The target was a DUF4440 domain-containing protein from Strongyloidea.

Target sequence: MKSSTFIHTMKPEEAQAALKPIYDEMVKNVKEGKLEENFKYLHPDGVIVYKGKSAHYGKDQIGVAMKKLIEEYKPKNIKREKECYGGCEFCICASYEAHFDTAQGLKKVPEYQIWKKHDGHWKLYHMEYDLGA

Starting minibinder sequence: MVRKTLYKHKGKYIVHFFVKHPDKSMDFIEFIFDEDGKLIGYISTNEELYDIFKEKAEELIKEALK

Modelled complex:
Amino acid sequence: MKSSTFIHTMKPEEAQAALKPIYDEMVKNVKEGKLEENFKYLHPDGVIVYKGKSAHYGKDQIGVAMKKLIEEYKPKNIKREKECYGGCEFCICASYEAHFDTAQGLKKVPEYQIWKKHDGHWKLYHMEYDLGA
Amino acid sequence: MVRKTLYKHKGKYIVHFFVKHPDKSMDFIEFIFDEDGKLIGYISTNEELYDIFKEKAEELIKEALK
Repeated sequence: MKSSTFIHTMKPEEAQAALKPIYDEMVKNVKEGKLEENFKYLHPDGVIVYKGKSAHYGKDQIGVAMKKLIEEYKPKNIKREKECYGGCEFCICASYEAHFDTAQGLKKVPEYQIWKKHDGHWKLYHMEYDLGA
Repeated sequence: MVRKTLYKHKGKYIVHFFVKHPDKSMDFIEFIFDEDGKLIGYISTNEELYDIFKEKAEELIKEALK
């Protein structure tokens, strides 16, 4: 038997507002060649899934996978489109279509994310990338 | 507007369902199963999702353990 009365449910705009400063810093760090500065936002039990390709577990594997993606795509003009958000006081879920320019043209990649509070800070617990429909 | 994912992590099976709503809001539920396929926990932004998705999650795990 569950009770919803003790859990604060976030409105979409509240969840977006909690993540926006993190997203802005992460994009800036990628633009400035400082990807490693983003590793502080990775949950220690985090998982990234590249649909149909690979899964990466924990901060070290995720960090390596992120470096590989940045080296492969060298993304520029990173933008979030079609954003959806939800959350509660312990978890935020987010989805958007990432748009970025590469040497091979514009990429539009759907992303699905779970963020969890870990030691008082939002950390990326799960991310899924749809790199090929 | 529903997306599902199944993966194994630290000897446990994890099933996610993401639910996007028309008003640009969304919810998720994560079910955690032990190595024998027994449900041992869940986390969600919306408690209603448990009754909606539990049987689907159990079905996915049964197929994965075949």

All structures and outcomes here were computed, not measured, with each effect judged by comparing predicted interfaces.

## Variant 1

The starting binder received phenylalanine in place of both His16 and Ser25, and aspartate in place of Met26. Predicted affinity fell sharply. Met26 had lain against the target's Cys84, Tyr85, Cys93, Ala94 and Ser95. Aspartate hydrogen-bonded to Ser95 but covered less of this patch, probably a poor setting for a charge. Phe16 lacked histidine's hydrogen bond to target His126, and Phe25 only grazed the target.

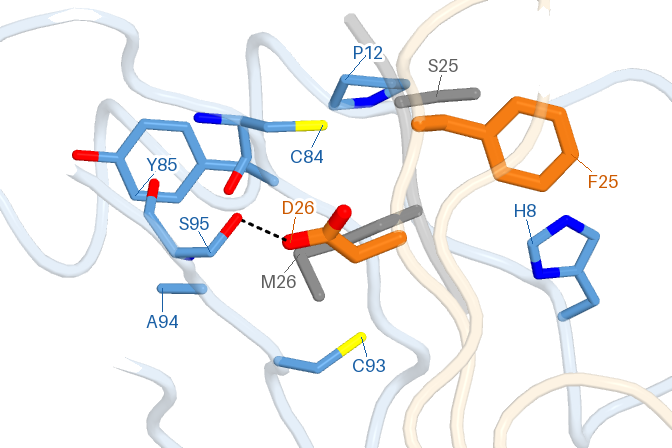
Aspartate in place of Met26 and phenylalanine in place of Ser25 near target Pro12, Cys84 and Ser95, with old side chains gray, new ones orange and target residues blue. Only one of the repeated predictions is pictured each time, with dashes for its possible hydrogen bonds; the text follows the consensus of the predictions, so the two can differ.

## Variant 2

Aspartate in place of both Met26 and Ser44 brought a large predicted loss against the starting design. Asp26 touched target Cys84 and hydrogen-bonded to Ser95, but lost methionine's backbone pairing with Tyr85. Position 44 hardly reached the target either way, making position 26 the likelier cause.

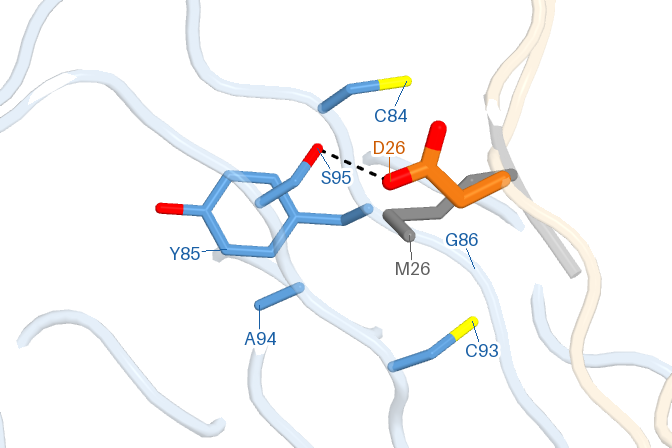
Aspartate in place of Met26, with target Cys84, Tyr85 and Ser95.

## Variant 3

With leucine in place of Phe18 and glutamine in place of Met26, predicted affinity fell. Gln26 kept the backbone pairing with target Tyr85 and added hydrogen bonds, while Leu18 lost the ring's contacts with target Gln113 and Ile114. The new polar bonds apparently did not make up for reduced hydrophobic cover.

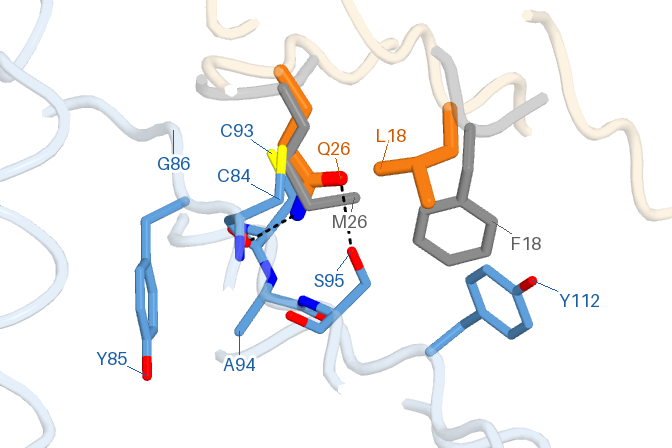
Leucine in place of Phe18 and glutamine in place of Met26, with target Cys84, Cys93 and Tyr112.

## Variant 4

Tryptophan in place of Tyr7, isoleucine in place of Lys10 and glutamine in place of Glu47 gave a predicted loss. Trp7 met target Val47 and His126 just as tyrosine had. The other substitutions removed a salt bridge to target Asp45 and a hydrogen bond to target Ser4, so the cost may have been polar.

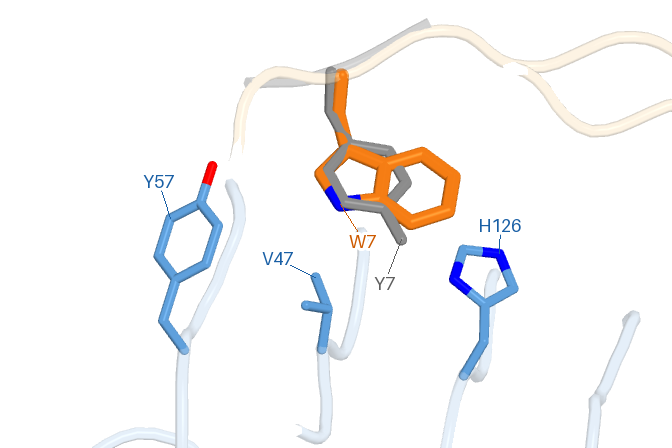
Tryptophan in place of Tyr7, with target Val47, Tyr57 and His126.

## Variant 5

With leucine in place of Tyr7 and asparagine in place of His16, predicted affinity rose. Leu7 left target His126 and settled against Val47 and Val49, a plausible match of aliphatic side chains. Asn16 kept the hydrogen bond to His126, and binder Thr5 gained one to target Lys51. Both substitutions were carried forward in the best design so far.

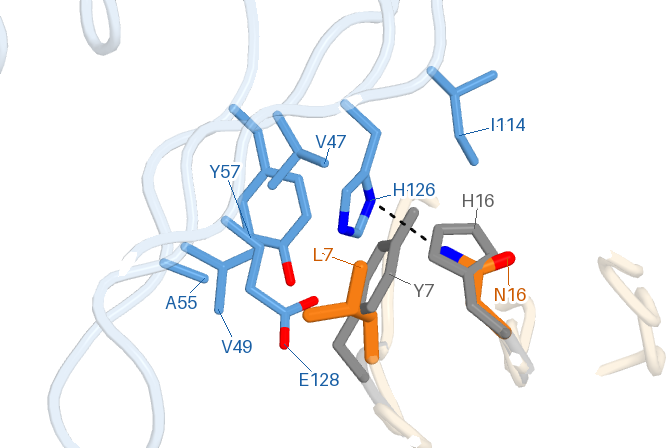
Leucine in place of Tyr7 and asparagine in place of His16, with target Val47, Val49 and His126.

## Variant 6

Isoleucine in place of Leu7 and threonine in place of Lys10 lowered predicted affinity. Ile7 still reached target Val47 and Val49, whereas Thr10 lost the salt bridge to target Asp45. Either that loss or isoleucine's different branching could have been responsible.

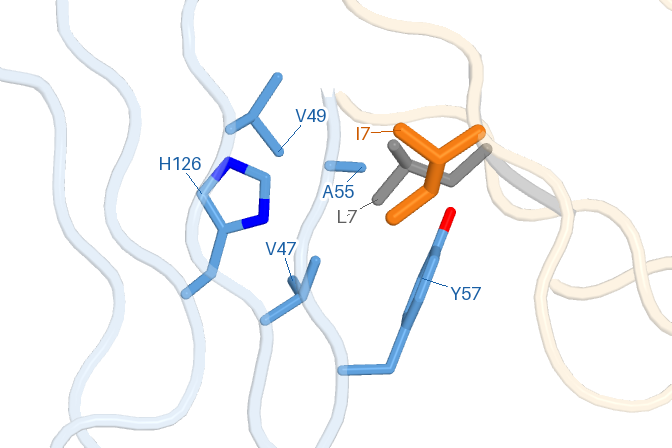
Isoleucine in place of Leu7, with target Val47 and Val49.

## Variant 7

Valine in place of Met1, threonine in place of Asn16 and tryptophan in place of Met26 produced a large predicted loss. Trp26 covered methionine's patch but lacked the backbone bond to target Tyr85, suggesting that its bulk disturbed the strand pairing. Val1 lost contact with target Tyr112, and Thr16 touched target His126 without hydrogen-bonding.

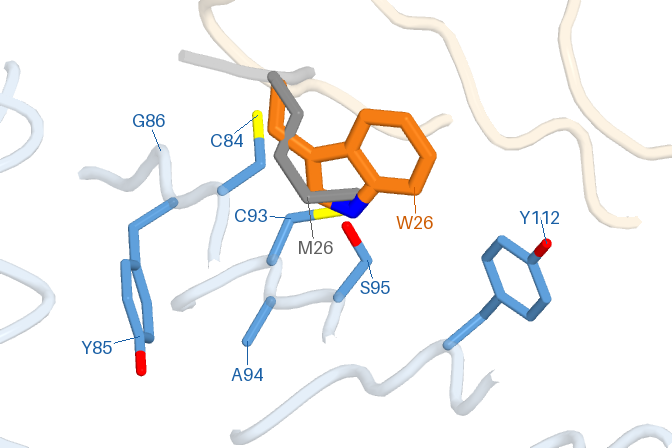
Tryptophan in place of Met26, with target Tyr85, Cys93 and Tyr112.

## Variant 8

Predicted affinity dropped steeply with glutamine in place of Arg3 and lysine in place of Met26. The binder could not be placed reliably, leaving its new contacts unknown. The substitutions removed the arginine that had formed salt bridges with target Glu128 and Asp130, and put a charge where methionine had met the target's cysteines.

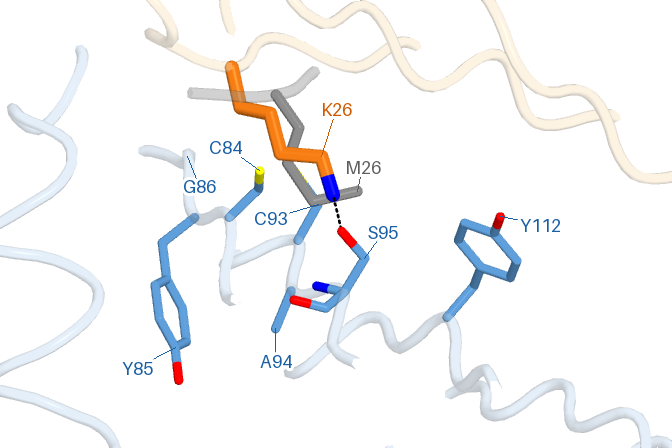
Lysine in place of Met26, with target Cys84, Tyr85 and Cys93.

## Variant 9

Arginine in place of Lys20 and tyrosine in place of Met26 led to a large predicted loss. The original side chains had both touched target Cys84 and Ser95. Bulkier replacements may have crowded that spot, but the modelled complex was too uncertain to tell.

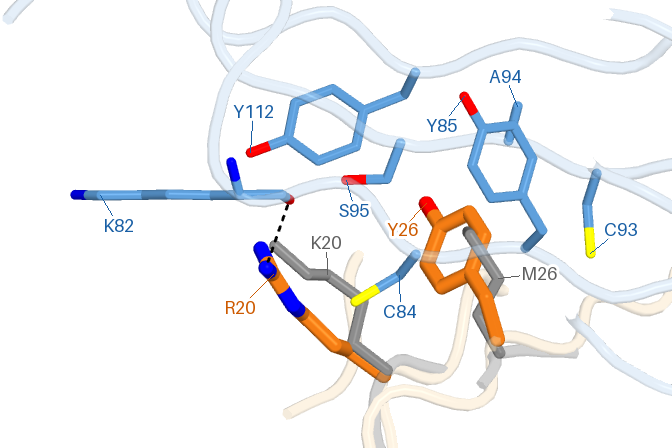
Arginine in place of Lys20 and tyrosine in place of Met26, with target Cys84, Ser95 and Tyr112.

## Variant 10

This variant had tyrosine in place of Arg3, methionine in place of Lys10 and serine in place of Thr45. The predicted loss was large. Tyr3 lay against the same target residues, Lys51, Tyr112 and Glu128, but could form no salt bridges, and nearby hydrogen bonds from binder Lys4 and Thr5 disappeared. Met10 lost target Asp45, while Ser45 kept target Gly87. Filling arginine's space without its charge seemed insufficient.

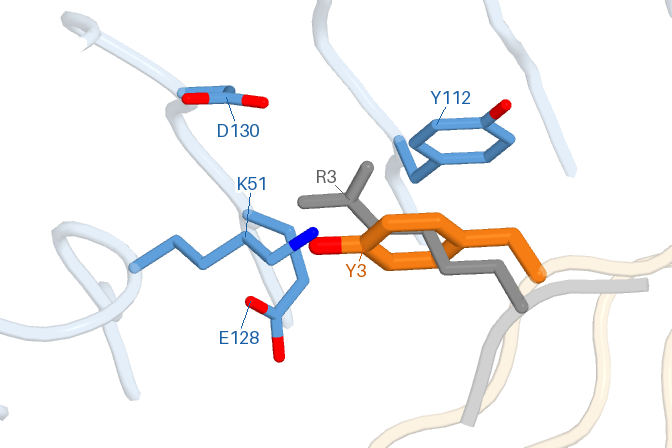
Tyrosine in place of Arg3, with target Lys51, Glu128 and Asp130.

## Variant 11

With tryptophan in place of Leu7, aspartate in place of His9 and proline in place of Lys20, predicted affinity fell heavily. No trustworthy binding arrangement emerged. Proline lacks a backbone NH and may have disrupted the binder's second strand, while the other substitutions altered residues facing target Val47, Val49 and Tyr57.

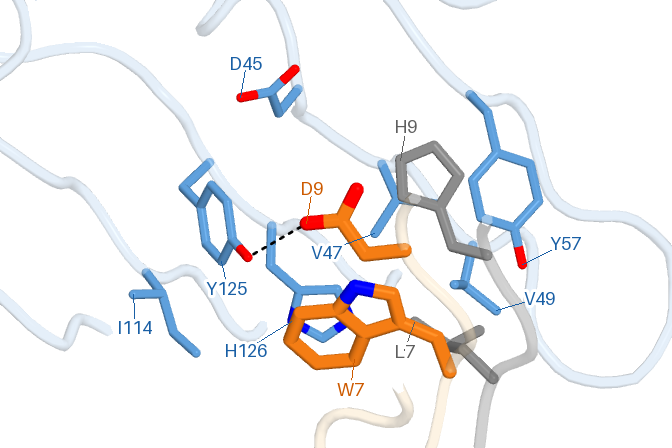
Tryptophan in place of Leu7 and aspartate in place of His9, with target Val47, Val49 and Tyr57.

## Variant 12

Glutamine in place of Arg3 and glycine in place of Lys24 reduced predicted affinity. Gln3 offered target Glu128 a neutral hydrogen bond where arginine had paired with both Glu128 and Asp130. Gly24 lost the backbone bond to target Tyr85, perhaps because glycine's flexibility loosened the strand.

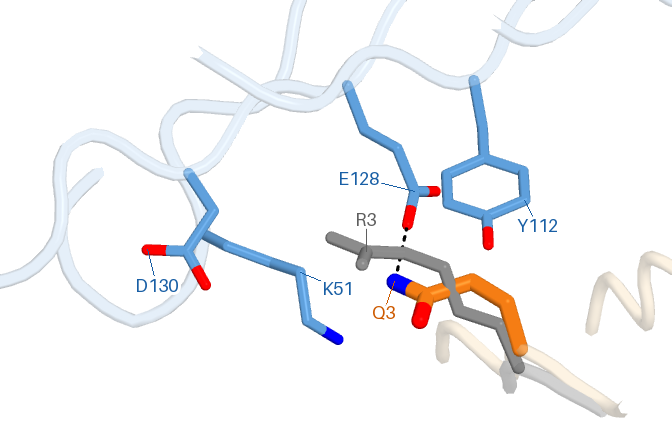
Glutamine in place of Arg3, with target Tyr112, Glu128 and Asp130.

## Variant 13

Tryptophan in place of Met1 and phenylalanine in place of Lys20 caused a large predicted loss. Phe20 retained lysine's neighbors, target Cys84, Ser95 and Tyr112, but Trp1 only brushed Tyr112. Binder Lys4 and Thr5 lost their hydrogen bonds to target Lys51, hinting at a disturbed first strand, though the contacts hardly explained so large a change.

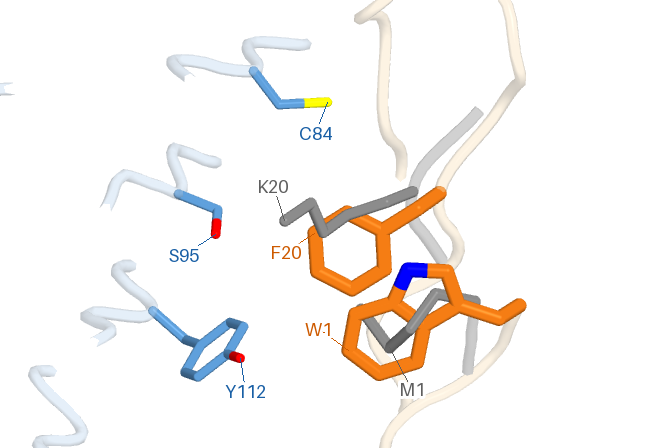
Tryptophan in place of Met1 and phenylalanine in place of Lys20, with target Cys84, Ser95 and Tyr112.

## Variant 14

Valine in place of Asn16, methionine in place of Ile43 and alanine in place of Ser44 gave a predicted gain. Ile43 had touched target Cys91, and the longer methionine also reached Lys116 and Tyr125, a possible source of the gain. Val16 rested against target His126, and Ala44 stayed peripheral. Neither Asn16's hydrogen bond nor Lys10's salt bridge survived, so neither appeared essential. This became the best design so far, with all three substitutions carried forward.

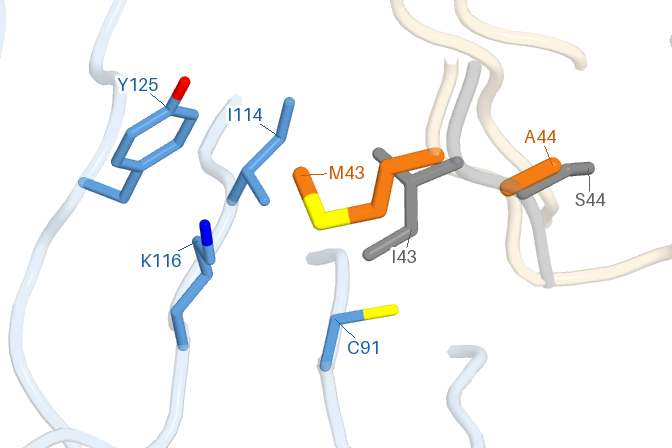
Methionine in place of Ile43 and alanine in place of Ser44, with target Cys91, Lys116 and Tyr125.

## Variant 15

Predicted affinity fell sharply with valine in place of each of Arg3, Phe18 and Tyr50. Val3 lost the salt bridges. Phe18 had spanned target Tyr112, Gln113, Ile114 and His126, of which valine reached only Tyr112, and Val50 lost the target's Met1. The short side chains probably left too much surface uncovered.

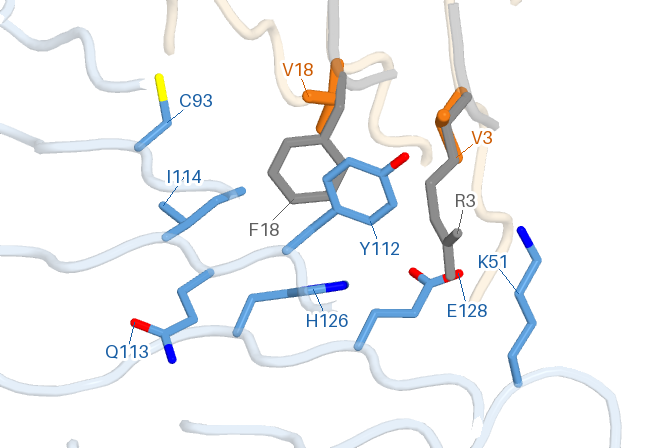
Valine in place of Arg3 and Phe18, with target Tyr112, Ile114 and Glu128.

## Variant 16

Alanine in place of Arg3 and valine in place of Leu7 brought a predicted loss. Ala3 kept target Tyr112 but could not pair with the acidic residues. Val7 lost target Val47 and only skimmed Val49, suggesting it was too short.

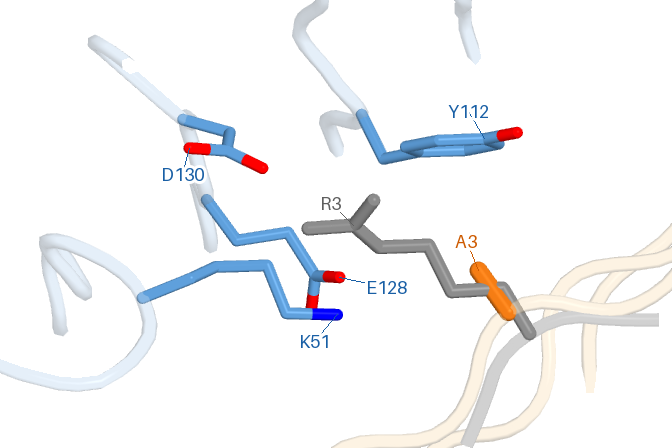
Alanine in place of Arg3, with target Tyr112, Glu128 and Asp130.

## Variant 17

With leucine in place of Arg3, methionine in place of His9 and isoleucine in place of Glu30, the predicted loss was large. The binder shifted, and Met9 faced target Phe90 and Lys116 where histidine had met Tyr57. Leu3 made no salt bridges, and Ile30 lost glutamate's hydrogen bond to target Tyr125. These polar links may have helped hold the binder in position.

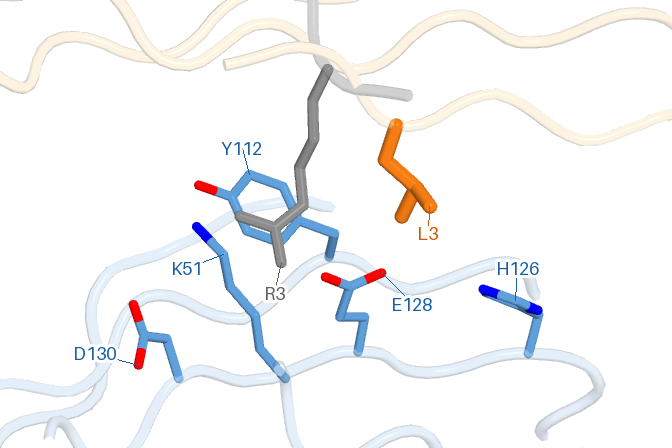
Leucine in place of Arg3, with target Tyr112, Glu128 and Asp130.

## Variant 18

Glutamine in place of Arg3, lysine in place of Tyr42 and phenylalanine in place of Met43 lowered predicted affinity. Gln3 again traded salt bridges for a hydrogen bond to target Glu128, and Lys42 lost the target's Met1. Phe43 kept target Cys91 but missed Lys116 and Tyr125, perhaps lacking methionine's flexible reach.

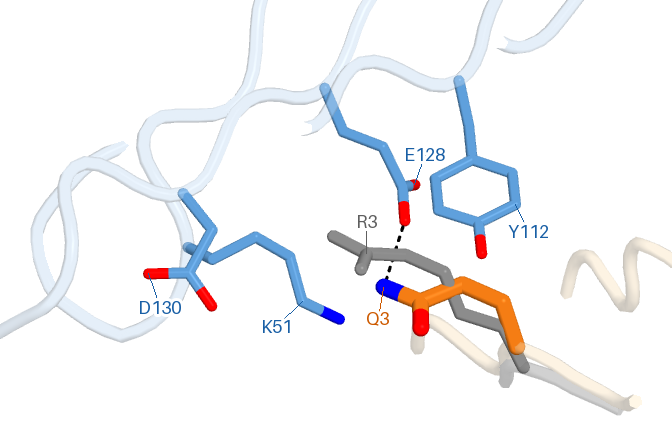
Glutamine in place of Arg3, with target Lys51, Glu128 and Asp130.

## What the predictions favored

Variant 14 was the best design overall, with a confidently modelled interface and a large predicted gain over the start. It carried leucine in place of Tyr7, valine in place of His16, methionine in place of Ile43 and alanine in place of Ser44.

Final sequence: MVRKTLLKHKGKYIVVFFVKHPDKSMDFIEFIFDEDGKLIGYMATNEELYDIFKEKAEELIKEALK

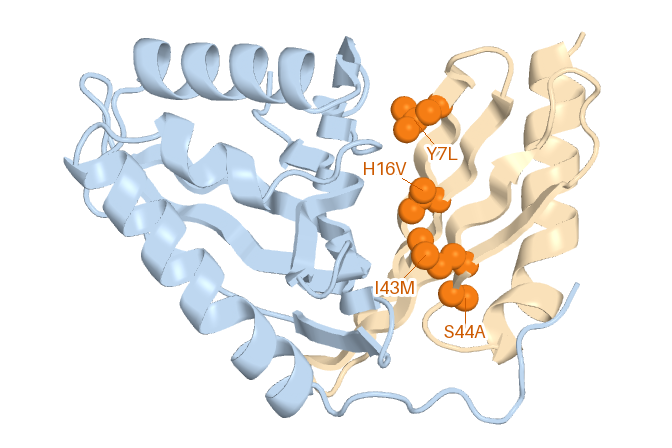
The whole final complex, with the target pale blue, the binder pale orange and side chains that differ from the start as orange spheres.

Because every variant combined substitutions, preferences at single positions remained inferences. The most consistent were for binder Arg3, whose long, positive side chain paired with target Glu128 and Asp130, and binder Met26, whose flexible, nonpolar one covered the patch around target Cys84 and Cys93. Every variant replacing either showed a predicted loss.

The predictions also favored an aromatic ring at binder position 18 against target Tyr112 and Ile114, leucine at 7 against target Val47 and Val49, and methionine at 43 reaching target Lys116 and Tyr125. Position 16 accepted a compact polar or nonpolar residue beside target His126. Backbone bonds from binder positions 24 and 26 to target Tyr85, and hydrogen bonds from 4 and 5 to target Lys51, appeared worth preserving. The predictions argued for avoiding uncharged residues at 3, polar, charged or aromatic ones at 26, smaller ones at 18, and glycine or proline in the contacting strands.